Interviewer: The site holds the target's only aromatic residue, a phenylalanine on a helix. The target is an RNA-binding protein from the Terrabacteria group, possibly one domain of it: MSIDGDVIRLGQFLKLADVVEAGSEVKAVLASGSVSVNGEVETRRGRQLRPGDEVTLPGEQLRVG

The starting binder is a nanobody: EVQLVESGGGLVQPGGSLTLSCAASGFTSSIKVMAWYRQAPGKKRELVAGINDANIINYMDSVKGRFTISRDNAKNSVYLQMNSLRAEDTAVYYCAASLKRPRLFRGDADYWGQGTLVTVSS

How do they meet?

Designer: All structures and binding outcomes here are computed, not measured. Numbering is sequential, following no antibody scheme. In the binder's CDR2 loop, Ile56 rests against target Phe13, Leu16, Ala17 and Leu62, while binder Asn55 and Ile57 form backbone hydrogen bonds with target Gly65 and Arg63. In CDR3, Arg106 makes a salt bridge with target Glu60. Each variant builds on the incumbent, the best design so far, and is compared with it.

Interviewer: True or false: substituting p.Ile57Leu and p.Asn58Arg in the binder strengthens binding.

Designer: True, predicted binding improves, and this becomes the incumbent. Leu57 keeps the backbone bond and adds packing against target Arg63 and Gly65. Arg58 lies against target Leu62, as asparagine does, but its long, positive side chain also pairs with Glu60 and hydrogen-bonds to the Gly59 backbone. Either substitution could contribute.

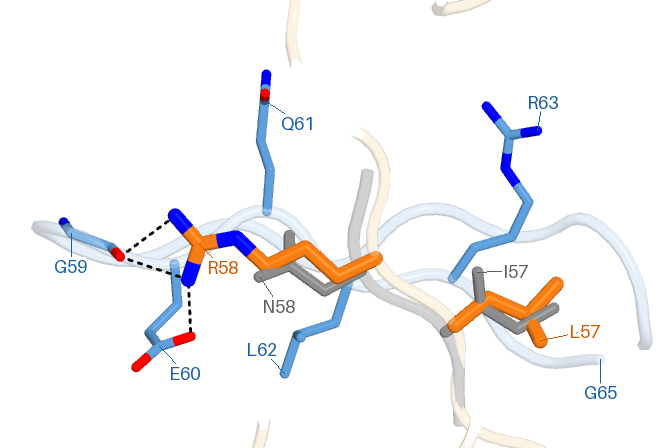
Substitutions p.Ile57Leu and p.Asn58Arg, with old side chains gray, new ones orange, and target residues including Glu60, Arg63 and Gly65 blue. Dashes in these pictures mark polar contacts in a single prediction; the discussion ignores those that don't recur across predictions.

Interviewer: In your view, does p.Ile56Tyr make the binder stick better?

Designer: No, predicted binding is far worse, and the binder has no reliable placement. The hydrophobic patch around target Phe13 accommodates isoleucine and probably cannot take a bulky ring with a polar tip.

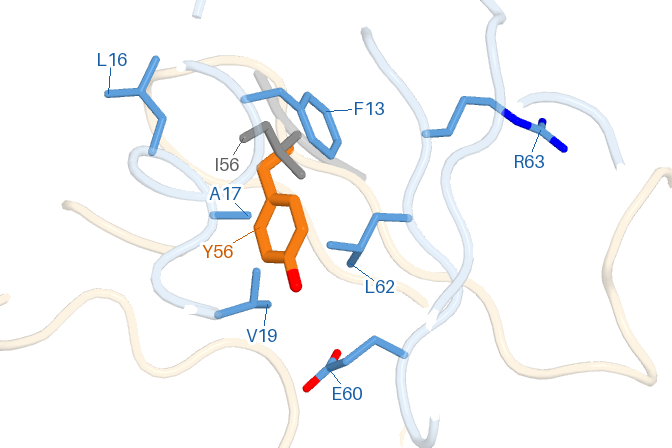
The p.Ile56Tyr variant laid onto the earlier pose, beside target Phe13, Leu16, Ala17 and Leu62.

Interviewer: Would p.Tyr59Gln be preferred over the incumbent?

Designer: No, the incumbent is predicted to bind better. Tyrosine at this CDR2 position only grazes target Arg63, and glutamine grazes Gln61 and Arg63. However, binder Ile56 loses its packing with target Leu62, and binder Leu57 with Gly65, so the ring may help position its neighbours.

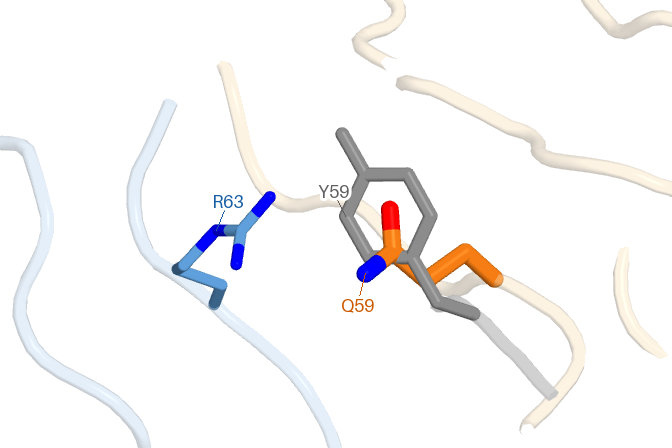
Substitution p.Tyr59Gln beside target Arg63.

Interviewer: Will the target be bound less tightly after p.Leu104Ile and p.Phe105Tyr?

Designer: Yes, less tightly, by prediction. In CDR3, Leu104 brushes target Ala17, Glu60 and Leu62, whereas Ile104 makes no lasting contact, and neither ring at 105 does. Elsewhere, new backbone bonds appear, but binder Ile56 leaves target Leu62 and framework Lys64 loses its hydrogen bond to target Gln61. Neither substitution can be singled out.

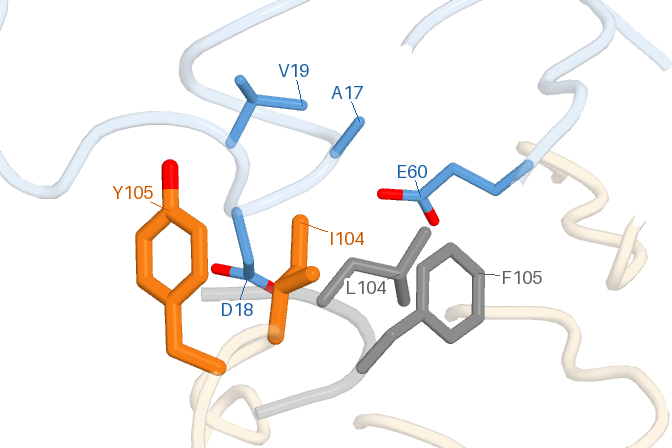
Substitutions p.Leu104Ile and p.Phe105Tyr near target Ala17, Asp18, Val19 and Glu60, with the old binder laid onto the new pose.

Interviewer: Does p.Ile56Met improve binding, or is it a liability?

Designer: It is a large predicted liability, leaving no trustworthy pose. Methionine is still hydrophobic, so the patch around target Phe13 and Leu16 seems to need isoleucine's compact, branched shape as well.

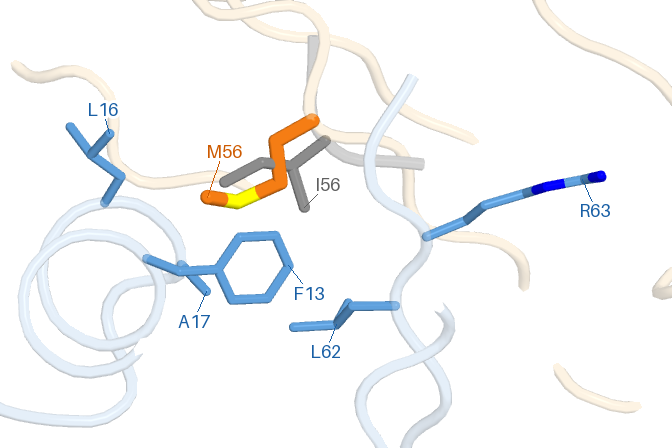
Substitution p.Ile56Met among target Phe13, Leu16, Ala17 and Leu62.

Interviewer: Evaluate p.Asn55Gly with p.Arg58Asn: better binder, worse, or equivalent?

Designer: A far worse binder in the prediction, with its placement uncertain. It gives up the Asn55 side chain that bonds to target Gly65 and the Arg58 charge that pairs with target Glu60. Glycine may also loosen the loop, but these effects cannot be separated.

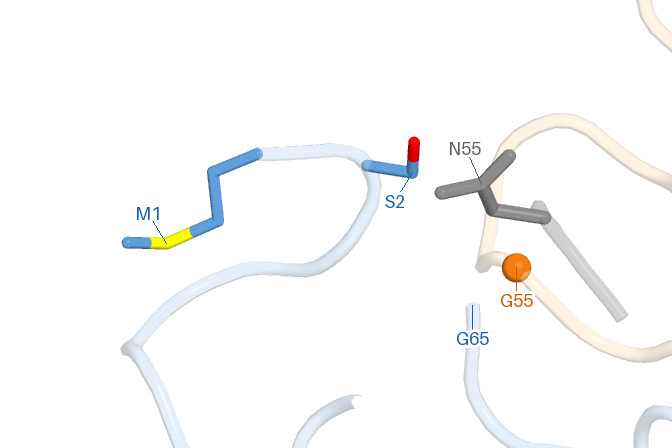
Substitution p.Asn55Gly near target Met1, Ser2 and Gly65.

Interviewer: True or false: p.Phe105His strengthens binding.

Designer: True, modelled binding improves, and His105 is carried forward. Phenylalanine has no lasting contact, while the smaller, more polar histidine skims target Gly59 and Glu60. Binder Tyr59 gains a backbone bond with target Gln61, although binder Ile56 loses target Leu62. A small shift in seating may matter more than such light direct contact.

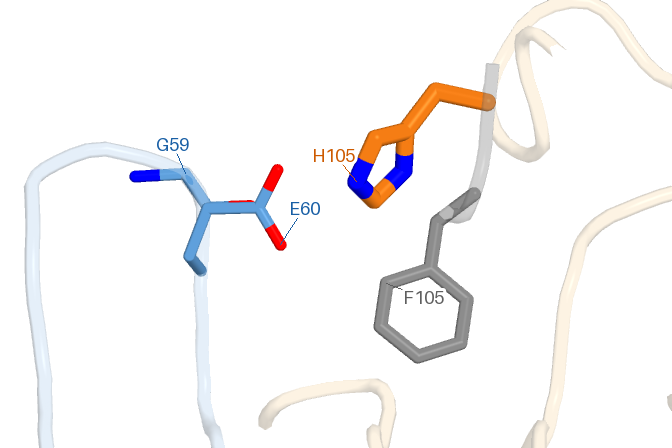
Substitution p.Phe105His near target Gly59 and Glu60, with the old binder laid onto the new pose.

Interviewer: Do you expect p.Asn55Gln with p.Leu57Ser to make it stick better?

Designer: No, computed binding is much worse, and no dependable pose emerges. In the incumbent, Asn55 nestles against target Met1 and Gly65, and Leu57 against target Arg63 and Gly65. Glutamine may overshoot asparagine's hydrogen bond, and serine is probably too small to replace leucine's packing.

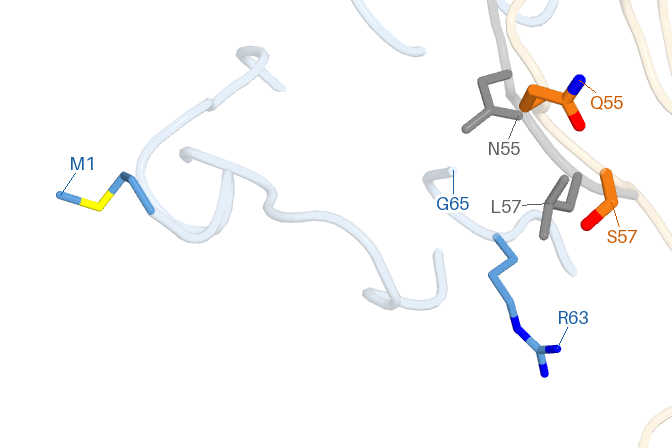
Substitutions p.Asn55Gln and p.Leu57Ser beside target Met1, Arg63 and Gly65.

Interviewer: Would a variant with p.Ile56Leu and p.Leu57Tyr be preferred?

Designer: No, the incumbent is expected to bind far better. The variant cannot be placed with confidence, so its contacts are unknown. Leucine moves the branch point facing target Phe13, Leu16 and Ala17, while tyrosine adds bulk beside target Arg63. Either could spoil the fit.

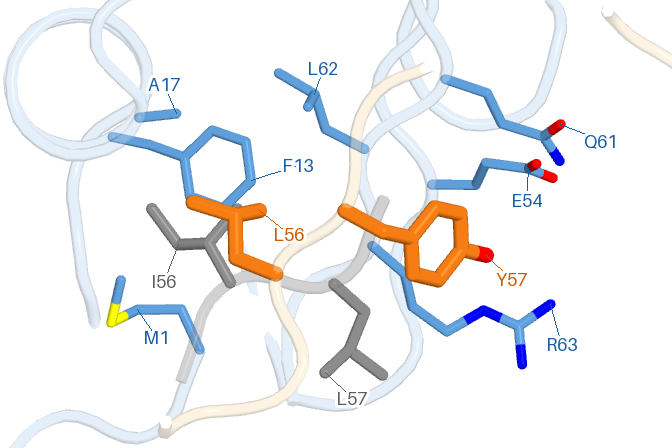
Substitutions p.Ile56Leu and p.Leu57Tyr with target Phe13, Ala17, Leu62 and Arg63.

Interviewer: Will the target be held less tightly after p.Leu57Ile?

Designer: Yes, far less tightly in the prediction. Restoring isoleucine keeps the backbone bond with target Arg63 but loses the packing against Arg63 and Gly65. Binder Asn55 also loses its side-chain bond to Gly65, and binder Lys64 lets go of target Gln61. This isolates leucine's value, which probably comes from branching farther from the backbone.

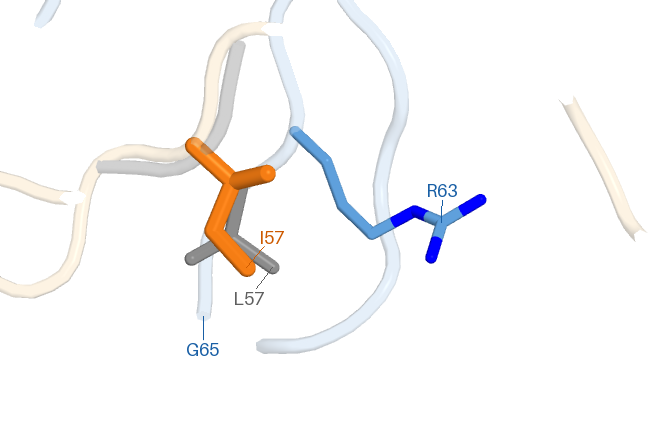
Substitution p.Leu57Ile beside target Arg63 and Gly65.

Interviewer: Is p.Asn52His with p.Arg58His an improvement or a liability?

Designer: A severe predicted liability, without a credible pose. In the incumbent's CDR2, Asn52 hydrogen-bonds to the backbone of target Leu16, while Arg58 now bonds to that of target Ala17 and still pairs with Glu60. Rigid, mostly neutral histidines may not reproduce those bonds, though the pair does not show which matters more.

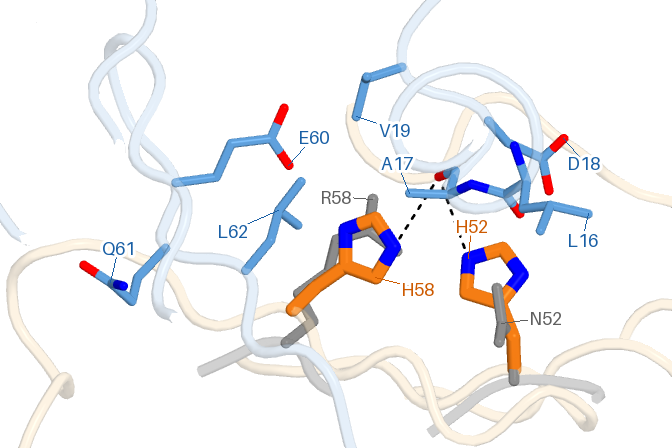
Substitutions p.Asn52His and p.Arg58His near target Leu16, Ala17, Glu60 and Leu62.

Interviewer: Evaluate p.Asn55Ala: better, worse, or equivalent?

Designer: Far worse, as modelled. Alanine retains the backbone pairing and packing with target Gly65, but loses the side-chain hydrogen bond to it and the contact with target Met1. With the other contacts unchanged, asparagine's amide appears to be important here.

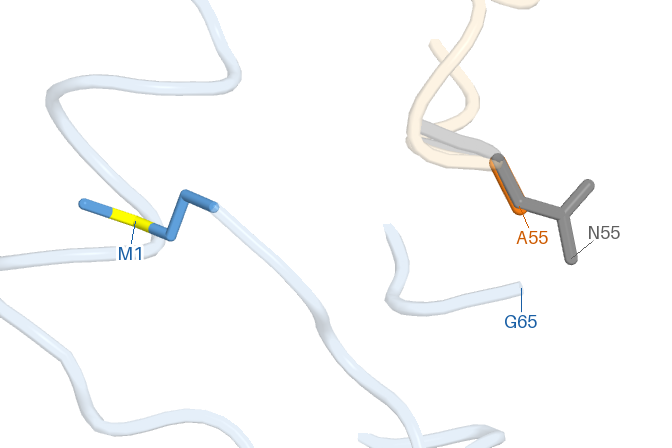
Substitution p.Asn55Ala beside target Met1 and Gly65.

Interviewer: True or false: p.Ile56Met with p.His105Glu strengthens binding.

Designer: False; predicted binding is much weaker, and the pose is unresolved. Methionine alone already does poorly at the target's Phe13 patch, which could be explanation enough. Glutamate might also repel target Glu60, which histidine skims, but its share is unknown.

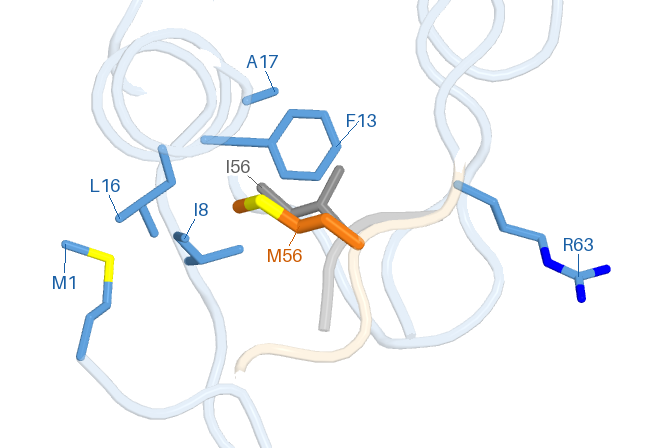
Substitution p.Ile56Met with target Ile8, Phe13, Leu16 and Ala17.

Interviewer: What is your view of p.Arg58Tyr: does the binder stick better?

Designer: No, computed binding is worse. Tyrosine keeps the hydrogen bond to target Ala17 and packs against Ala17 and Leu62, but cannot form the salt bridge with Glu60. Binder Arg103 picks up that glutamate, so lost charge may be only part of the explanation, alongside the ring's bulk.

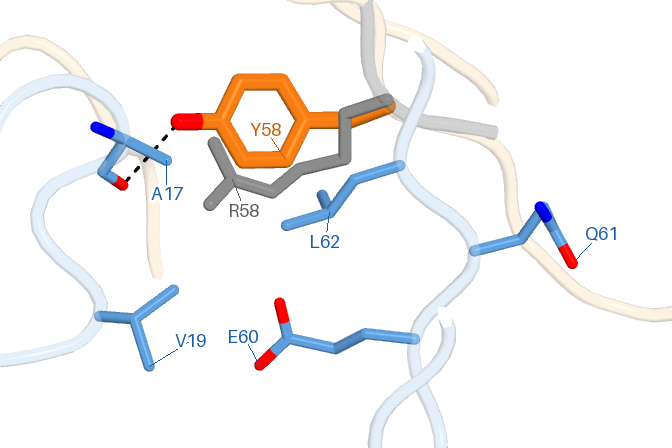
Substitution p.Arg58Tyr near target Ala17, Glu60 and Leu62.

Interviewer: Would p.Ala109Ile be preferred over the incumbent?

Designer: Yes, it is predicted to bind better and becomes the incumbent. Neither side chain at this CDR3 position has steady contact with the target. Binder Pro102 and Arg103 now lean on target Asp18, and binder Ile56 regains target Leu62. Meanwhile binder Arg58 leaves Leu62, and binder Tyr59 loses its backbone bond with target Gln61. Isoleucine may act indirectly by shaping the loop.

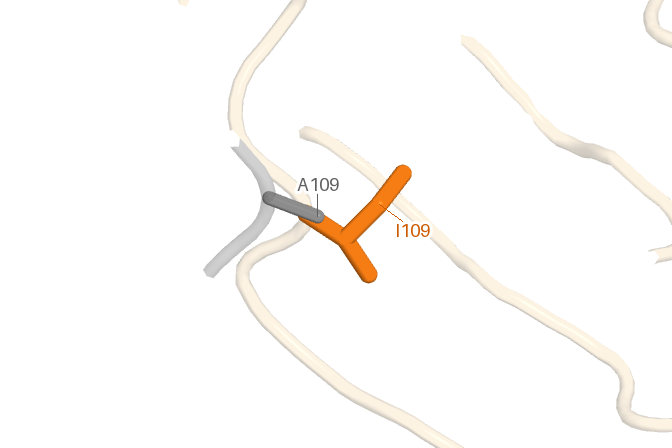
Substitution p.Ala109Ile, with no target residue near enough to draw.

Interviewer: Will the target be bound less tightly after p.Ala54Val and p.Arg58His?

Designer: No, about equally tightly by prediction, so the incumbent stays. Valine in CDR2 rests on target Leu16 as alanine does. His58 trades arginine's links to target Gly59 and Glu60 for a hydrogen bond to the Gln61 backbone, which binder His105 also reaches. These bonds, or the valine, may offset the lost salt bridge.

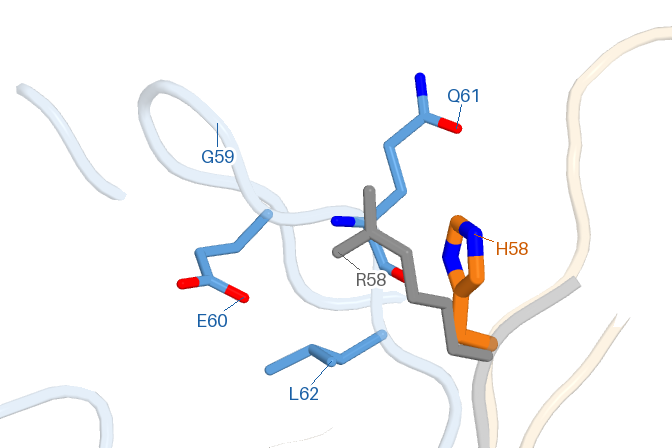
Substitution p.Arg58His beside target Gly59, Glu60, Gln61 and Leu62.

Interviewer: Which design is best overall?

Designer: The one carrying p.Ile57Leu, p.Asn58Arg, p.Phe105His and p.Ala109Ile. It is predicted to bind far better than the start, with a confidently modelled interface: EVQLVESGGGLVQPGGSLTLSCAASGFTSSIKVMAWYRQAPGKKRELVAGINDANILRYMDSVKGRFTISRDNAKNSVYLQMNSLRAEDTAVYYCAASLKRPRLHRGDIDYWGQGTLVTVSS

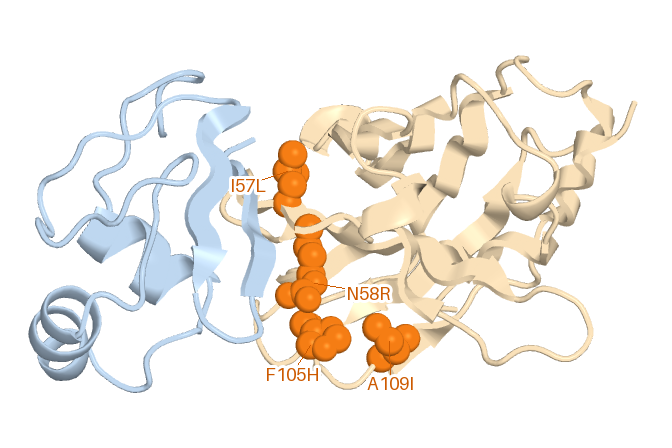
The final complex, with the target pale blue, the binder pale orange, and side chains that differ from the start as orange spheres.

Interviewer: What does this target want from a binder?

Designer: The predictions favor a CDR2 that pairs its backbone with the target's final strand and tail. They favor asparagine at binder position 55 to bond with target Gly65, isoleucine at 56 for the Phe13 patch, and leucine at 57 for packing beside the tail. At 58, arginine paired with target Glu60 beats tyrosine, though histidine alongside Val54 does about as well.

Around that core, the favored design keeps Asn52 and Ala54 against target Leu16 and meets acidic residues with positive ones: binder Lys64, Arg101 and Arg103 pair with target Glu54, Asp18 and Glu60, respectively. Binder Tyr59, His105 and Ile109 seem to help largely indirectly. Above all, the predictions argue against removing the amide at 55, putting aromatic or flexible side chains at 56, and altering leucine's shape at 57, even to its isomer.